Interviewer: A leucine on a target helix sits between two binder helices, with charged residues and histidines around it. The target is arsenate reductase (glutaredoxin) from a Flavobacteriales bacterium, and the design is a 77-residue minibinder.

Target sequence: MPEYTIYHNPGCTKSCNVLEMLRERGIEPRVVDYLSDVPDIHELETLVLKLGIPARDLVRKNEPLYVRRYQDQELSEHEWIRVMHENPQLIERPVVIKGHKAVIGRPMEKILELINRK

Starting binder: MALSREEEIDRIVEAILEFLSEVRDSLSDEDRRALARRLMRFQRDVTSGRLDVPPEDVRAVLRRMLRRIIEARAARA

This is the structural model for those sequences.
């Protein structure tokens, strides 16, 4: 099994730049096109645990759906995960997973920190 | 030799993920969601320093957490 996974959006320049940077360093991650192969609830829960952040912080705050419907709501962790499962465009990208750890690749320096961790 | 804080947090997160993996398939969706919610809270509390739990004690804490979830559901029945 690959040591790294990237939740990737081919239409996003920053997501592409992170994947390219991984490959330049000799890392071939498992690539998940999360808009086509939507993570289930269990995968999102695991991802949030690996990220160590509130689930809401994984949500893209500039998405029109977030601004229109969700920015003023106080949802639980499970409810935010459900929102992202049902509306995967809301999931921030890229996300890079290394074993039990994950980071959102914004800024890209977080990816370098992840690579240099044990 | 003492573990660094980063190493302690890494071991704690690993224990959380292993525990969830071990029990997930035996739980109802309701109990699994309740457990996942508490695990996310626990992980953030440990990472922030709000809780100080040695890594070797984590699994006992998680087992007690699960037991309380199951007992609460049984009491509602």

How should we read each step?

Designer: As a comparison with the reference, the best design so far. All structures and outcomes here are computed, and only experiments could confirm them.

Interviewer: We begin with D10Q and E14H on binder helix 1. D10 forms a salt bridge with target K101, and E14 rests against target H100. What happens?

Designer: The pair ranks worse, with no reliable binding pose. Losing the charge that pairs with K101 may matter, but either mutation could be responsible.

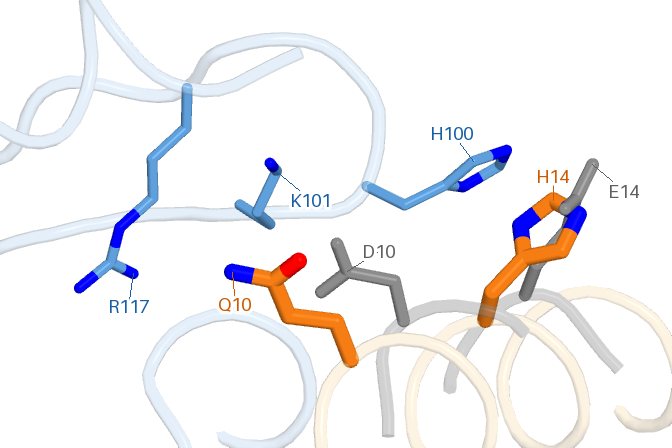
D10Q and E14H near target H100, K101 and R117, with old side chains gray, new ones orange and target residues blue. These views use one predicted model apiece and draw its polar contacts as dashes; the text counts only contacts that most of the models share.

Interviewer: What about M40R with D57N? M40, on helix 2, touches target E45, V48, L49 and I81, while D57, on helix 3, has no lasting contact.

Designer: Predicted affinity decreases, so the starting design stays. The complex is uncertain, leaving no contacts to explain why.

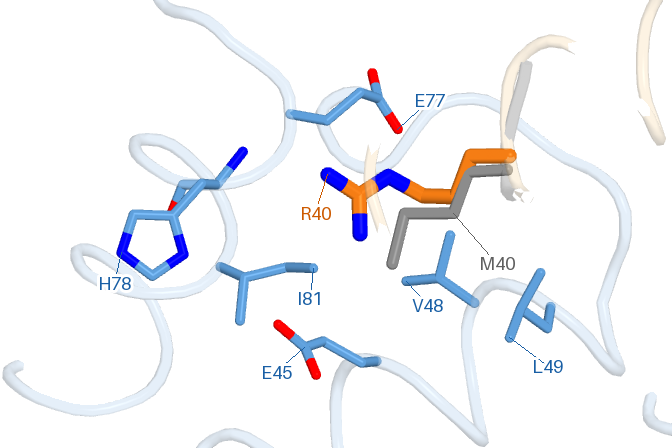
M40R overlaid on the earlier pose, near target E45, V48, L49 and I81.

Interviewer: Next come E7Y and L17I on helix 1. E7 has no regular partner, and L17 lies against target L49, K50 and H100.

Designer: The ranking is about the same, and neither is kept. Y7 stays unengaged, while I17 touches target T46 and K50, perhaps an even trade of contacts.

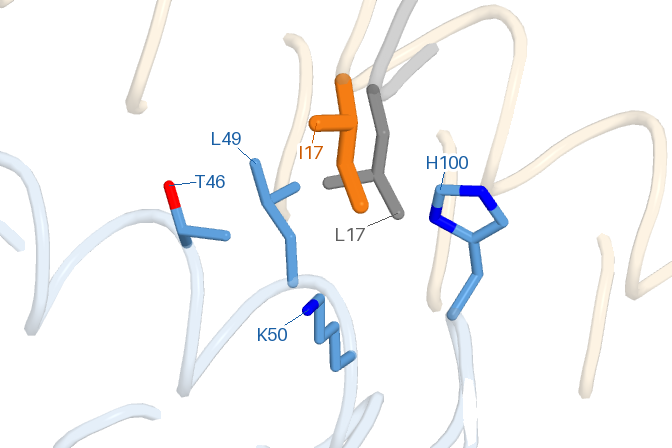
L17I beside target T46, L49, K50 and H100.

Interviewer: And V13Q with M40R? V13, on helix 1, only grazes target L49 and H100, while M40 occupies its largely nonpolar patch.

Designer: This pair ranks better and becomes the reference. Q13 hydrogen-bonds to the target backbone at L49 and H100, and R40 does so at G52 and I53. Binder L39 and Q43 also engage L49, although binder A36 loses target E45 and binder R44 loses its salt bridge to target E77. Long polar side chains seem to suit this accessible backbone. Since M40R also appears in a losing pair, its value may depend on context.

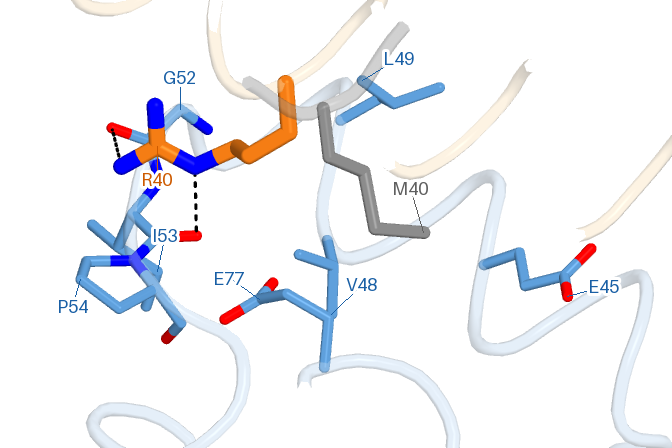
M40R near target L49, G52, I53 and P54.

Interviewer: On helix 2, R32 forms a salt bridge with target E45. How does R32N fare?

Designer: It is strongly disfavored by the calculation, and no dependable pose emerges. Asparagine is short and neutral, so the missing salt bridge is the likely cause.

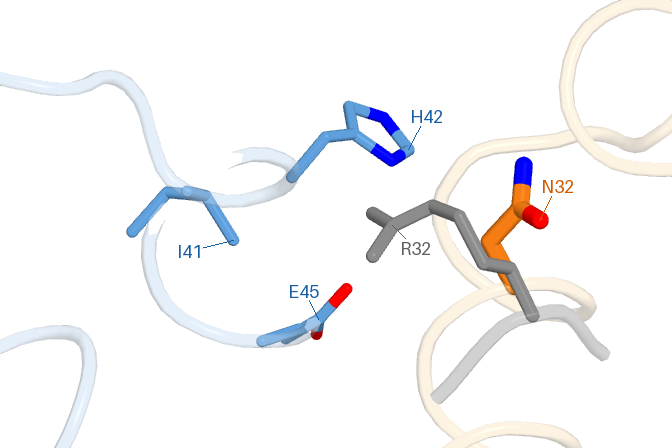
R32N near target I41, H42 and E45.

Interviewer: What does L17D do, where leucine meets target L49, K50 and H100?

Designer: Predicted affinity decreases sharply, and the binder's placement is uncertain. Stripping water from a carboxylate here probably costs more than the nearby lysine repays.

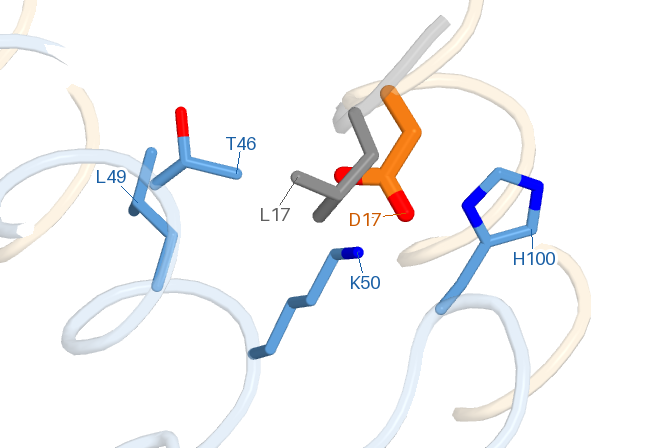
L17D overlaid on the earlier pose, near target L49, K50 and H100.

Interviewer: Now take E14H with R33M. E14 touches target H100, and R33, on helix 2, touches target H78.

Designer: They rank far worse, without a trustworthy pose. E14H appears in another losing pair, which makes it suspect, but its effect isn't isolated.

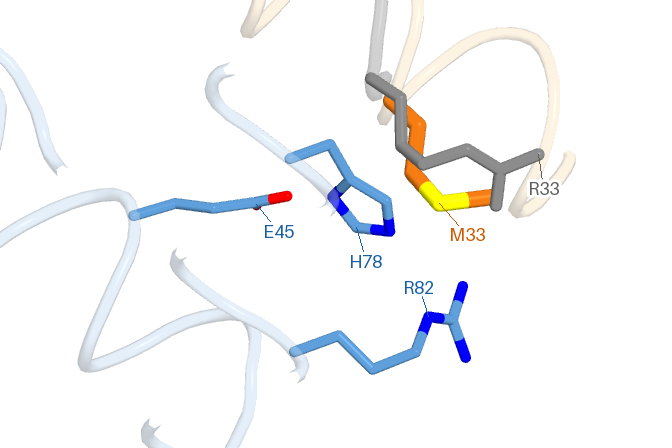
R33M near target E45, H78 and R82.

Interviewer: R24, on helix 1, hydrogen-bonds to target H42 and T46. What about R24K?

Designer: Predicted affinity is essentially unchanged, and arginine stays. K24 holds no lasting contact, while binder A36 regains target E45. Either those hydrogen bonds contribute little or the regained contact compensates.

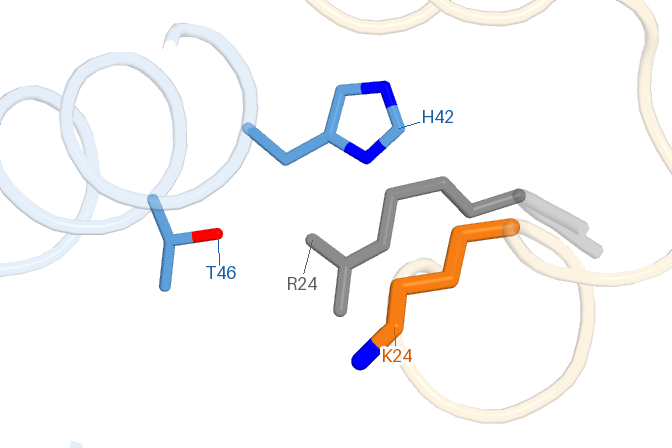
R24K beside target H42 and T46.

Interviewer: And E14L alone, at the contact with target H100?

Designer: That ranks worse. L14 still touches H100, but binder L39 loses target L49. Glutamate may suit the histidine's polar surroundings better and help position the binder.

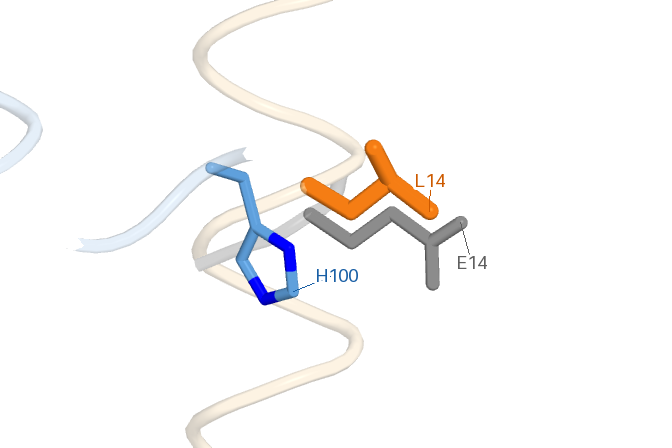
E14L beside target H100.

Interviewer: Q43, on helix 2, hydrogen-bonds to the backbone of target L49. What follows from Q43M?

Designer: A large decrease in predicted affinity, with the pose unresolved. Methionine is similar in size but cannot donate that hydrogen bond, which suggests the amide matters.

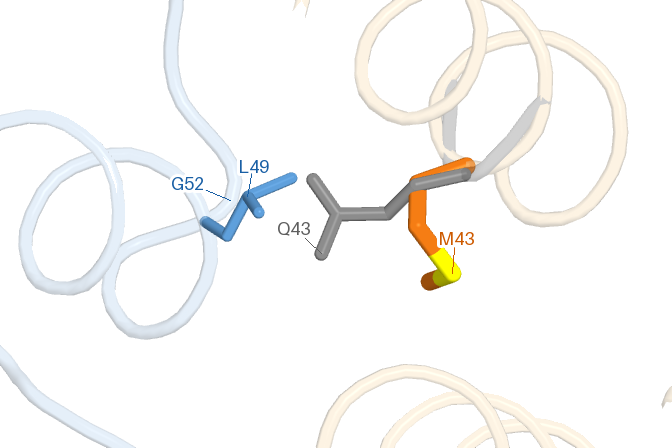
Q43M overlaid on the earlier pose, near target L49 and G52.

Interviewer: The next step is R33I, replacing the arginine that leans on target H78.

Designer: It is favored by the calculation and joins the reference. I33 touches the same histidine, so the contacts don't explain the gain. A compact, uncharged side chain may simply sit there more comfortably.

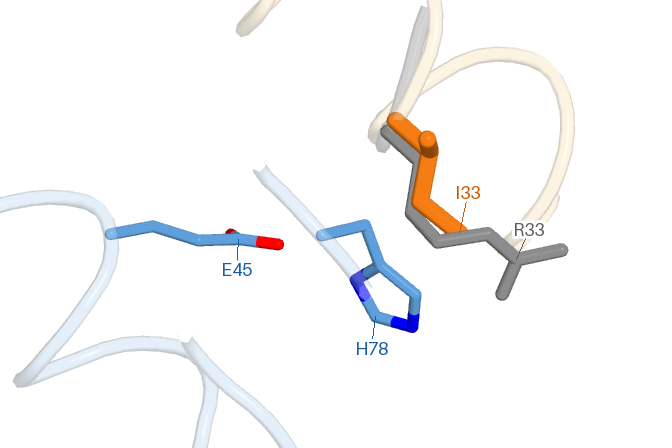
R33I near target E45 and H78.

Interviewer: How about E6Q with R32I? E6, on helix 1, forms a salt bridge with target R117, while R32 pairs with target E45 and touches H42.

Designer: The variant ranks far worse and has no credible pose. Both charges are gone, and R32N suggests that losing the arginine could suffice, so E6's share is unknown.

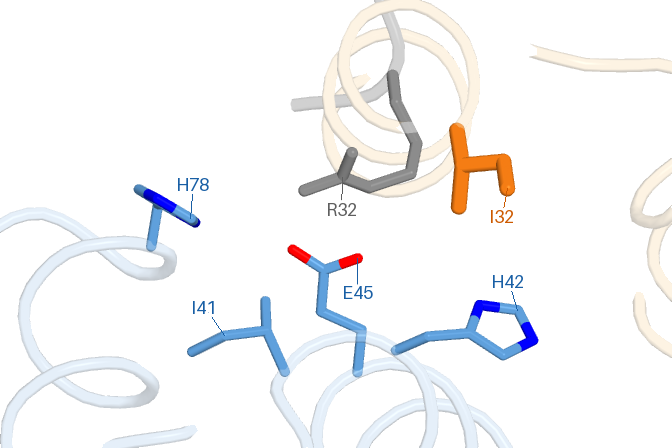
R32I near target I41, H42, E45 and H78.

Interviewer: And L17Q with R32Q, changing the leucine against target L49, K50 and H100 and that same arginine?

Designer: The calculation strongly disfavors them, and the binder cannot be placed reliably. This fits the earlier losses with a polar residue at 17 or a neutral one at 32, though the effects can't be separated.

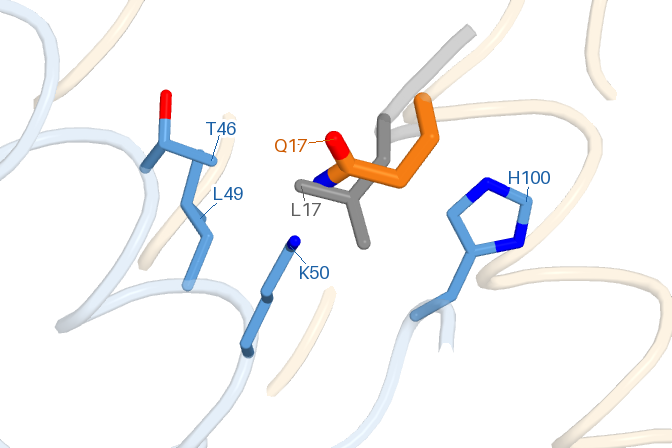
L17Q overlaid on the earlier pose, near target L49, K50 and H100.

Interviewer: E18, on helix 1, just brushes target H100. What does E18F do?

Designer: The ranking hardly moves, so E18 stays. F18 finds no stable partner, although binder D10 gains a backbone hydrogen bond with H100. The ring probably lies too far out to pack.

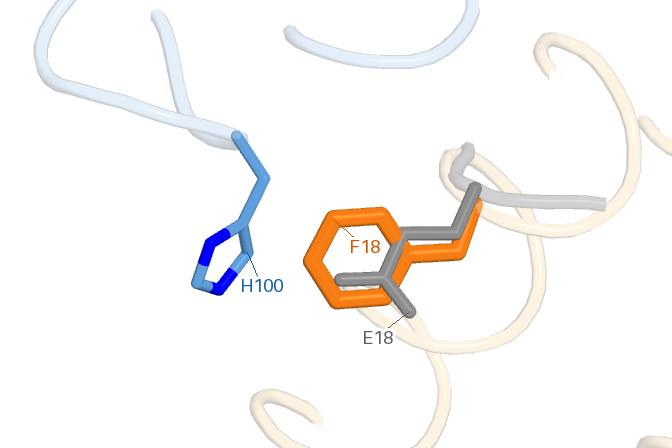
E18F near target H100.

Interviewer: What about L17V, again at the contact with target L49, K50 and H100?

Designer: Predicted affinity increases greatly, making this the reference. V17 keeps K50 and H100 but gives up L49. Binder I16 now touches L49, and binder E18 hydrogen-bonds to H100. A smaller nonpolar side chain may let the helix settle closer. That would fit isoleucine, which is as large as leucine, bringing no gain alongside E7Y, and the polar replacements faring badly.

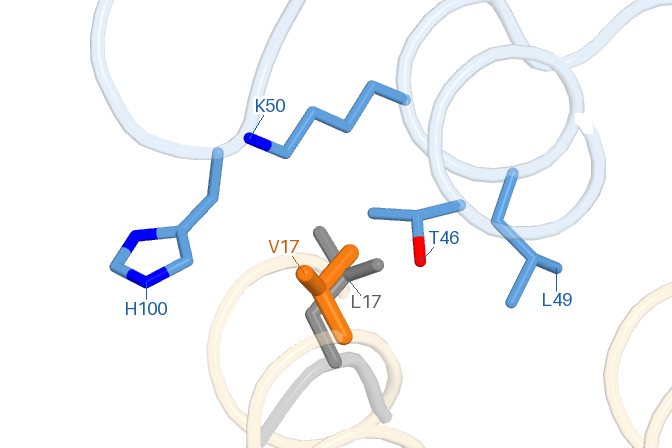
L17V beside target T46, L49, K50 and H100.

Interviewer: Consider L20W with A36H. L20, on helix 1, touches target L49, while A36, on helix 2, currently has no consistent contact.

Designer: Together they rank better and are carried forward. W20 lies against target E45, T46 and L49 and hydrogen-bonds to T46. H36 contacts target E45, V48 and L49 and bonds to E45's backbone. Binder Q13 gains a bond to target K50's backbone, binder D25 one to target H42, and binder R40 a salt bridge to target E77, while the I16 contact and E18 hydrogen bond disappear. Both rings plausibly fill space while offering hydrogen bonds, but neither can be credited alone.

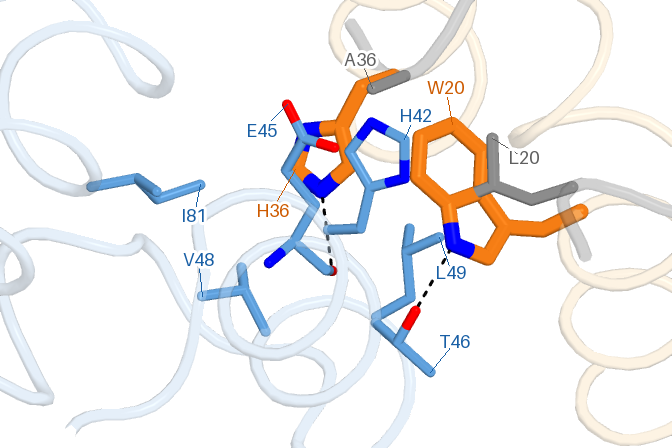
L20W and A36H near target E45, T46, V48 and L49.

Interviewer: Which design is best overall?

Designer: The one carrying V13Q, L17V, L20W, R33I, A36H and M40R. It ranks far better than the start, and its interface is predicted with confidence.

Final binder: MALSREEEIDRIQEAIVEFWSEVRDSLSDEDRIALHRRLRRFQRDVTSGRLDVPPEDVRAVLRRMLRRIIEARAARA

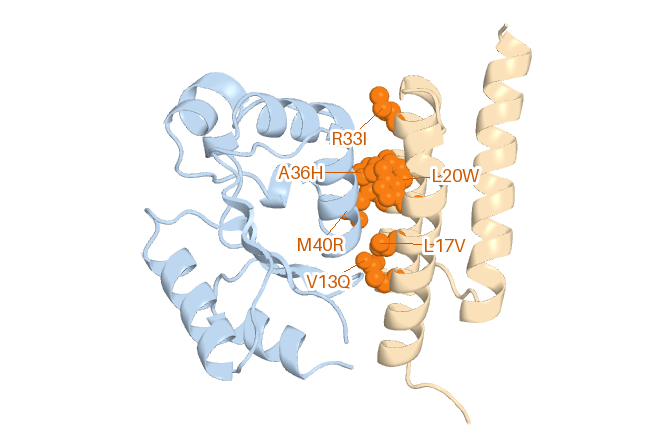
The final complex, with the target pale blue, the binder pale orange and side chains that differ from the start as orange spheres.

Interviewer: So what does this target want from a binder?

Designer: The predictions favor surrounding target L49 while hydrogen-bonding to the nearby backbone. Binder Q13, R40 and Q43 supply long hydrogen-bond donors, W20 and H36 together supply rings with polar groups, and L39 adds nonpolar contact. They also favor a small nonpolar residue at binder position 17, isoleucine at 33 against target H78, and arginine at 32 opposite target E45.

At the edge, binder E6, D10 and E14 face target R117, K101 and H100 and seem best left acidic, though only E14 is tested alone. Binder positions 7, 18 and 24 appear more tolerant. The changes the predictions most clearly discourage are a polar residue at 17, a neutral one at 32, and loss of the hydrogen-bond donor at 43.